# Editing a nanobody against a BolA family regulator

A lysine on a β-strand stood out at this site: in the starting model, three nanobody residues touched it, one through a salt bridge. It belonged to the target, a bacterial BolA family transcriptional regulator. All structures and effects on binding described here came from computation rather than measurement.

Target sequence: MNNYLNEIKKKISNKFDTEEVTIIDNSHKHQNHKTFKNNSYHLELRIKSDYLNGLPRIDAQKEIYKLLQEDLKSKIHALKITII

Starting nanobody: QVKLEESGGGSVQAGGSLRLSCAASGHIPDDYFMGWFRQVPGKEREGVARIISDGGFTWYADSVRDRFTISQDNAKNTVYLQMNSLKLEDTAIYYCTLLPLWITSEGPPEEVWGQGTQVTVSS

Predicted starting complex, target first:
């Protein structure tokens, strides 16, 4: 896990009451040829939290969006959020 | 663009069973959760059960664990909630939901909600 992905993981674990946060880098699966110059991450966040599973997911997604808004404009092309 | 249609609600005596269905139609995303919330009038909605579209994860609220089972059909556009051993406190409006899992710089997708189906448990 590189330093950037560790920073993303820390941002999320600091913001939310979670048991575990995992980041999966799927960039190679989605950018396998042409436009590497976009330098775009395709990330999956897997967040283990019974608390978050009990809330409307839109609240969790909005908070993650706000937390990572600038990253989504620059380095992160797509972010899959799975709350387990 | 996604529409949800719930069915299967109704009245049943305590200890009985009901099976709720929710069919998704329209522009269904590749990766999503589907699930159920319920609401007792005057109270906040609470999550009941969820299933991820690939079938690899289910979740249940503690109040319904071991009594309710969420499942999906082979096409993964319909989910079911089998409700067994129903109690008076299970009386509520049950809402089907669908949440796309991907967000981009355009923002998070909207969670889709059905119109709800009444479940009434009597003694």

Numbering is sequential along each chain, not by an antibody scheme. The nanobody's CDR3 paired backbone to backbone with the target strand carrying that lysine, K80, and reached the neighboring helices. CDR1 and CDR2 added contacts alongside. Each step edited the current lead, the best design so far, and was compared with it.

## D31Q/F57L

The D31Q/F57L variant was predicted to be detrimental to binding. In CDR1, D31 had formed the salt bridge with target K80, while F57 in CDR2 had rested on target I84. Glutamine removed the charge and leucine the aromatic ring. No reliable pose emerged, and neither edit could be blamed alone.

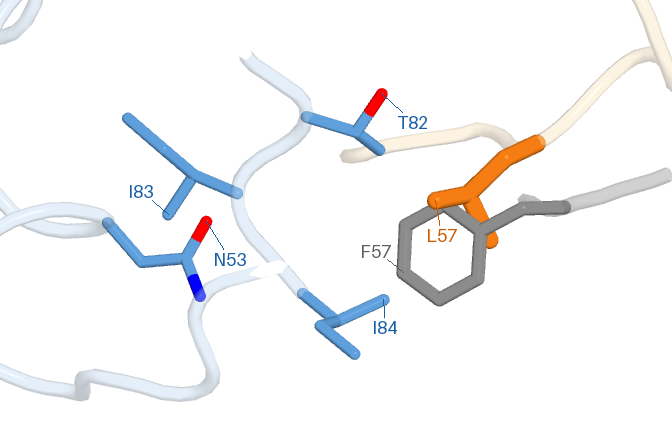
F57L near target N53, T82, I83 and I84, with the old side chain gray, the new one orange and target residues blue. The close-ups each come from a single predicted structure, whose polar contacts are dashed; the text counts only contacts that most of the models share.

## S105A

Predicted binding by S105A surpassed that of the current lead, and the edit was kept. Like serine, alanine at this CDR3 position touched target L72 and K73 and hydrogen-bonded to target Y65 through its backbone. Shedding a hydroxyl may have suited that partly nonpolar spot. Elsewhere, R50 gained a hydrogen bond to target N53, and L99 and E111 reached target I58.

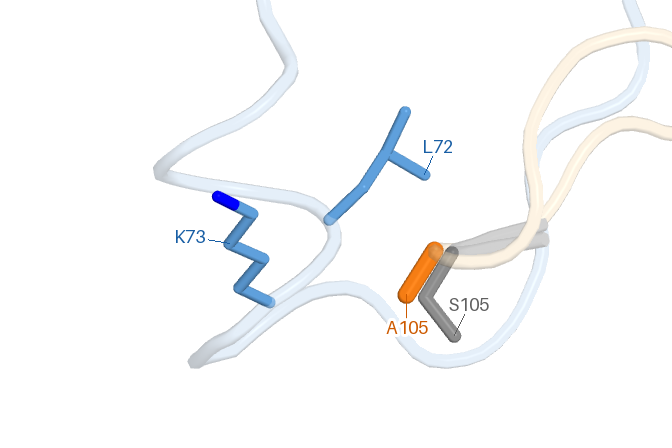
S105A beside target L72 and K73.

## F33I

Think of F33I here as a large downgrade to predicted binding. In the current lead, this CDR1 ring lay against target R57, whose flat guanidinium group makes a good partner for aromatics. The smaller, branched isoleucine gave no dependable pose in this background.

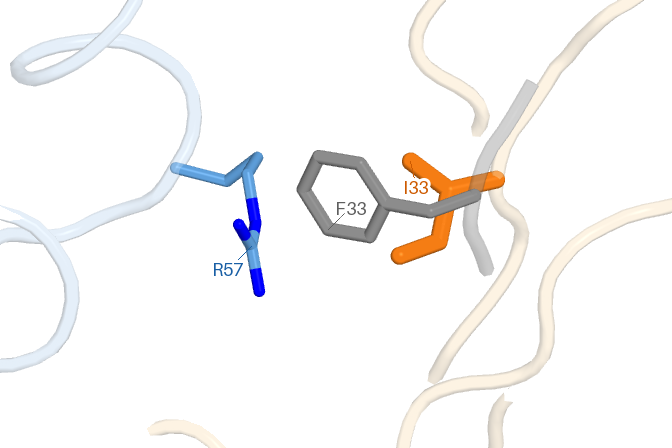
F33I next to target R57.

## F33I/I52T

The verdict on F33I/I52T was a steep fall in predicted binding. The second edit put a polar threonine in CDR2, where I52 had touched target T82. The complex could not be modelled reliably, so I52T did not rescue F33I, and its own effect stayed unclear.

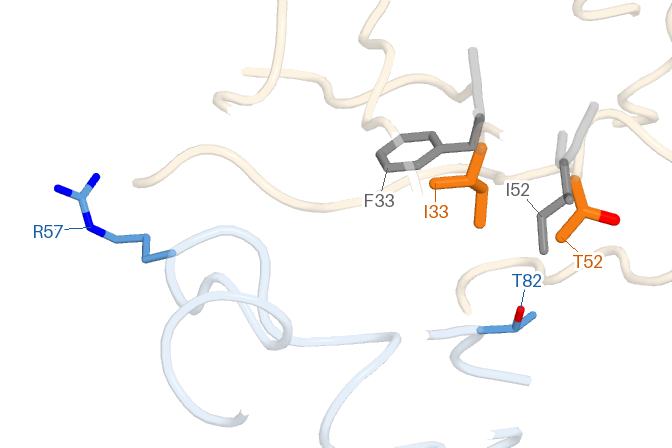
F33I and I52T with target R57 and T82.

## G55D

Computed binding by G55D trailed that of the current lead. The CDR2 glycine had no steady contact, whereas aspartate formed a salt bridge with target R46, and neighboring D54 gained one with target K80. However, R50 lost its hydrogen bond to the backbone of target N53, I52 left target T82, and E111 left target I58. The new charge pairs apparently did not repay those losses.

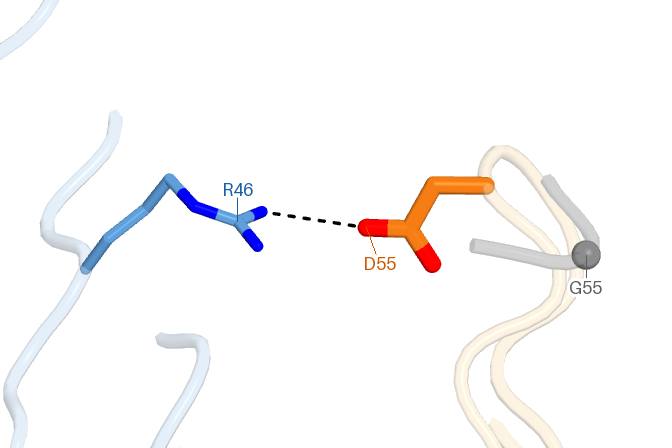
G55D near target R46, with the old binder laid onto the new pose.

## F57I

F57I amounted to a downgrade in modelled binding. Phenylalanine had rested on target I84, but isoleucine only grazed target T82. In this background, the shorter side chain seemed unable to hold the hydrophobic contact.

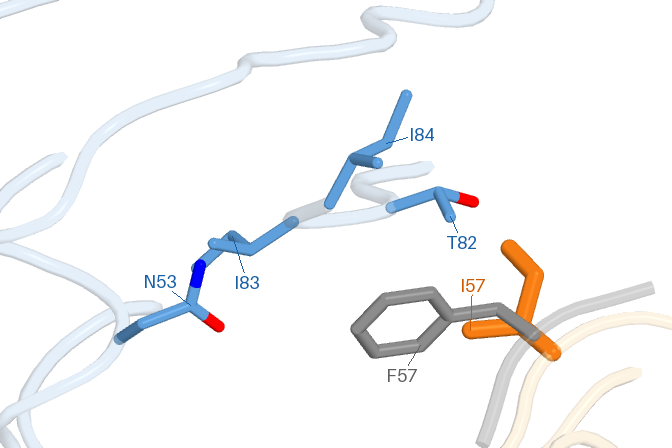
F57I among target N53, T82, I83 and I84.

## D31E/L99P

D31E/L99P was judged highly detrimental to predicted binding. Glutamate kept the charge facing target K80 but lengthened the side chain. Proline replaced a CDR3 leucine that had spanned target R57, I58 and Q61, and it also restricted the backbone. With no trustworthy pose, the two effects could not be separated.

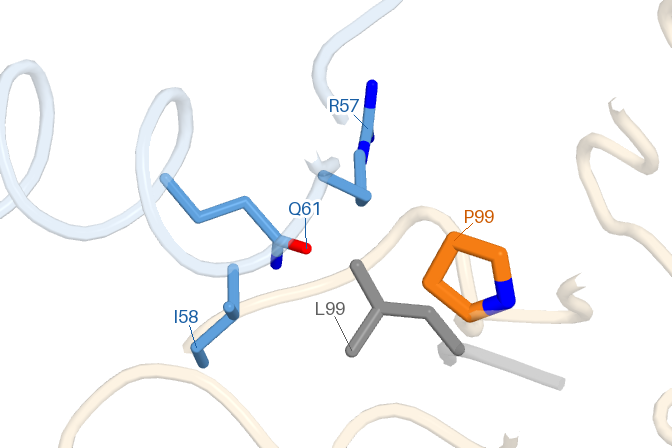
L99P beside target R57, I58 and Q61.

## R50L/L99W

Predicted binding by R50L/L99W fell far behind that of the current lead. In CDR2, R50 had hydrogen-bonded to target N53 and lain against target R57 despite their like charges. Leucine would remove that repulsion but also the hydrogen bonds, while tryptophan at 99 may have crowded the helix. The variant found no convincing pose.

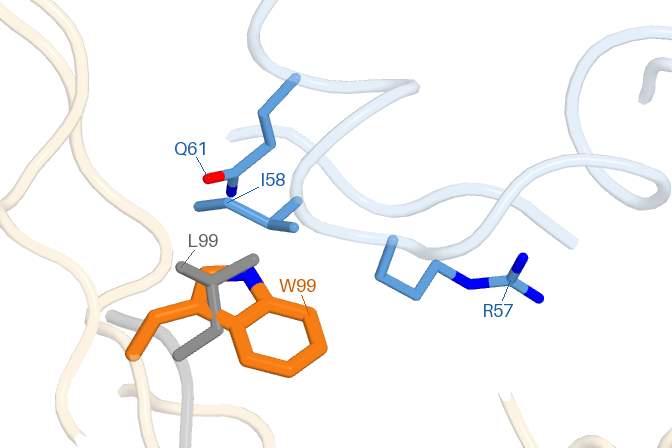
L99W beside target R57, I58 and Q61.

## P108R/P109K

Think of P108R/P109K as a severe downgrade to expected binding. In CDR3, P108 had leaned on target K62 and Y65, and P109 had brushed target I58 and Q61. Two positive charges near target K62 may have been repelled, or the loop may have lost its shape, but no reliable pose was available to tell.

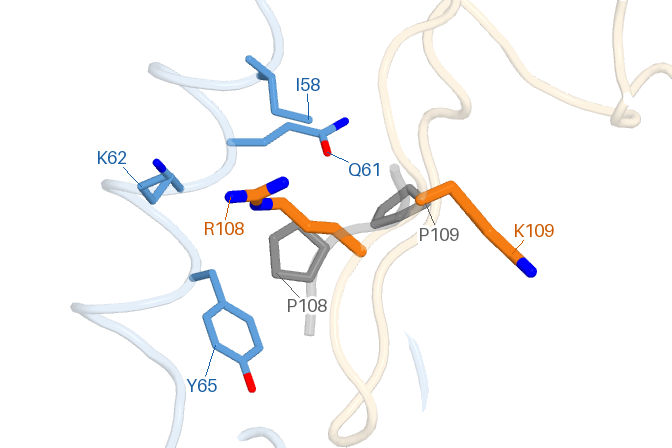
P108R and P109K facing target I58, Q61, K62 and Y65.

## P100G/P108V

The P100G/P108V variant was predicted to be strongly beneficial and became the current lead. Glycine kept the backbone hydrogen bond from position 100 to target Q61. Valine retained the contacts with target K62 and Y65 and added I58 and Q61, while P109 settled against target Q61. A freer CDR3 may have seated the nonpolar valine more fully on the helix, though neither edit was tried alone.

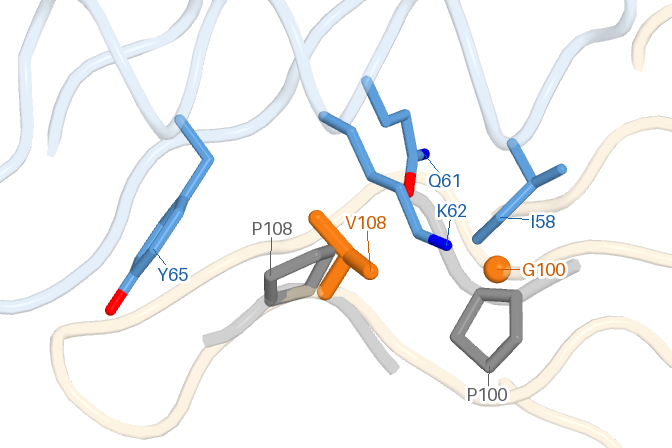
P108V and P100G with target I58, Q61, K62 and Y65.

## F33D/R50E

Computed binding by F33D/R50E lagged far behind that of the current lead. Two acids near target R57 might seem complementary, but they replaced two side chains that had lain against it and removed the arginine's hydrogen bonds to target N53. No dependable pose resulted, suggesting that opposite charge was not enough.

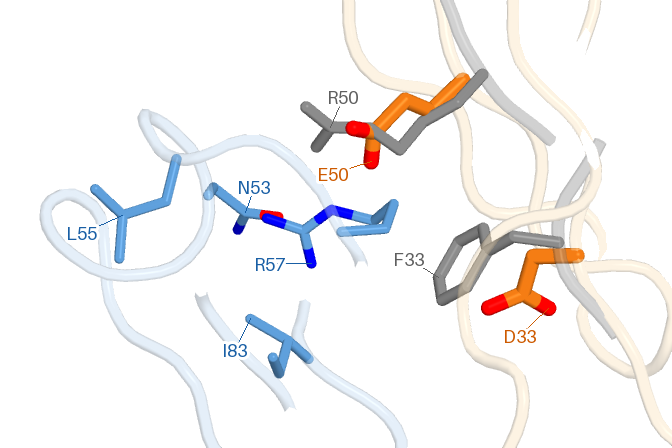
R50E and F33D near target N53, L55, R57 and I83, with the variant laid onto the earlier design's pose.

## F33I/F57I

F33I/F57I came out as an upgrade to predicted binding, and both edits were carried forward. I33 held the contact with target R57 and I57 that with target I84, although W59 left target N53 and P109 left target Q61. The contacts did not explain the gain. Each edit had lost on its own earlier, so the pairing, the reworked CDR3 or both may have made the difference.

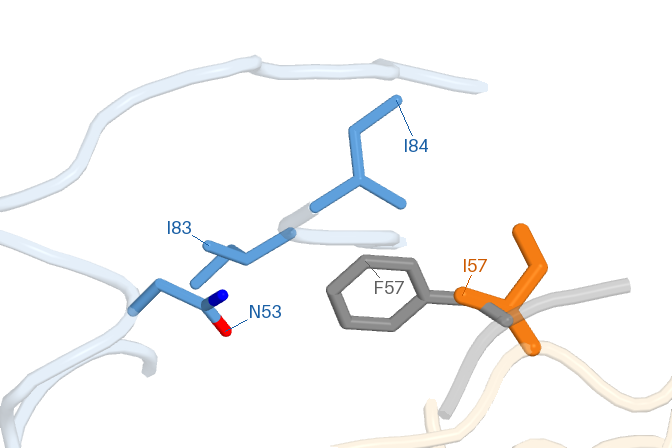
F57I near target N53, I83 and I84.

## D31H

D31H was rated very detrimental to modelled binding. Histidine still touched target K80, but the salt bridge was gone. This single edit gave the clearest evidence that the negative charge mattered at position 31.

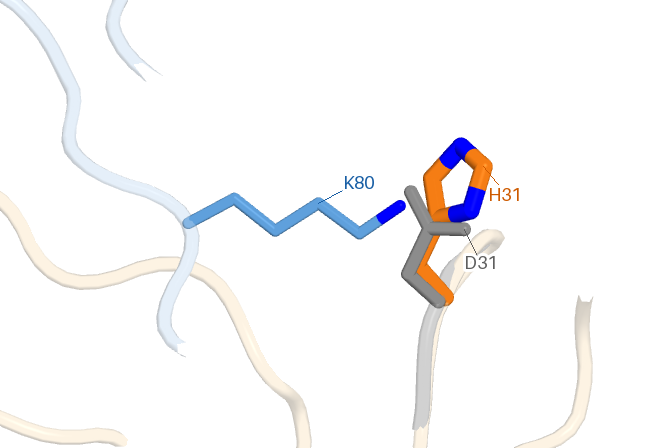
D31H beside target K80.

## L99S/A105P

Predicted binding by L99S/A105P fell well short of the current lead's. Serine kept target R57 but lost I58 and Q61. Proline kept the backbone hydrogen bond to target Y65 and the contact with L72, but lost K73. I103 shifted from target L79 toward Q61 and I64, and R50 lost a hydrogen bond to target N53. Thinner packing and a displaced CDR3 probably both contributed.

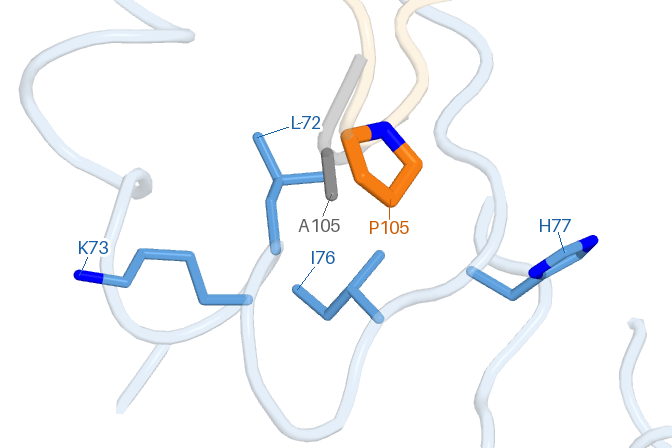
A105P among target L72, K73, I76 and H77.

## R50Y/T104E

Think of R50Y/T104E as a major downgrade to computed binding. Tyrosine replaced the arginine that had bonded to target N53, and glutamate put a charge where T104 of CDR3 had touched the small, nonpolar target A78. Either could have been disruptive, and the model yielded no credible pose.

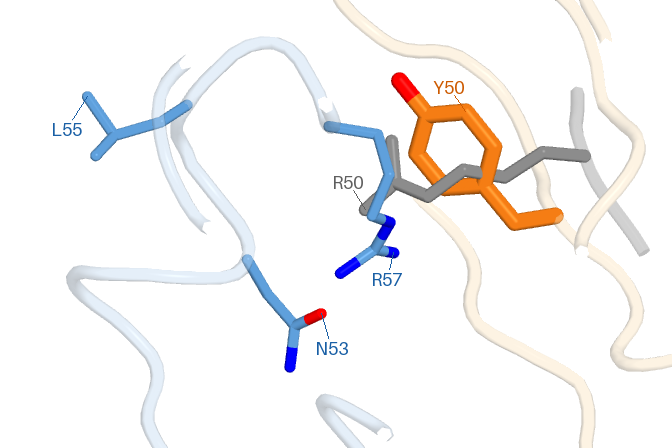
R50Y near target N53, L55 and R57.

## L99N/A105K

The verdict on L99N/A105K was a sharp drop in predicted binding. Polar asparagine held only target R57, giving up I58 and Q61. Lysine at 105 kept target Y65 and L72 but lost the like-charged K73. I103 again left target L79, and a new hydrogen bond from R50 to the backbone of target L55 apparently did not compensate.

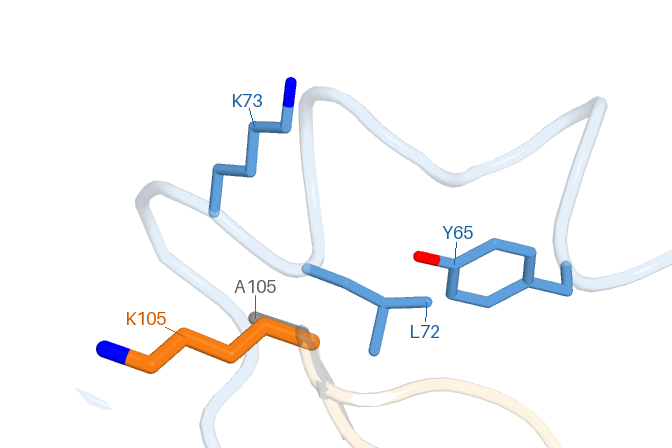
A105K beside target Y65, L72 and K73.

## What this target wants

The best design carried F33I, F57I, P100G, A105 from S105A, and P108V. It had a confidently modelled interface and was predicted to bind far better than the start.

Final nanobody: QVKLEESGGGSVQAGGSLRLSCAASGHIPDDYIMGWFRQVPGKEREGVARIISDGGITWYADSVRDRFTISQDNAKNTVYLQMNSLKLEDTAIYYCTLLGLWITAEGVPEEVWGQGTQVTVSS

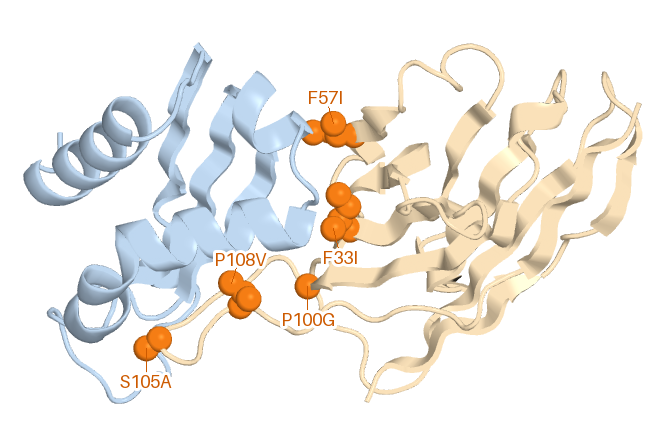
The final complex, with the target pale blue, the nanobody pale orange and the side chains that differ from the start as orange spheres.

The predictions favored a CDR3 anchored on the target strand, with L101 and I103 bonding through their backbones to target I81 and L79, and W102 covering target A78 to K80. These three were never edited. Against the helices, the favored residues were leucine at 99, alanine at 105, and valine at 108 together with glycine at 100.

Outside CDR3, the predictions favored aspartate at 31 for target K80, which also paired with D54 in the final model, and arginine at 50 for target N53. Positions 33 and 57 carried hydrophobic side chains against target R57 and I84, with isoleucine favored only as a pair in the later background.

The predictions argued against neutralizing D31 or adding charges merely to match the target's. Variants replacing R50 or L99, or putting positive charge into CDR3, also all lost, though always as double edits that left the blame uncertain.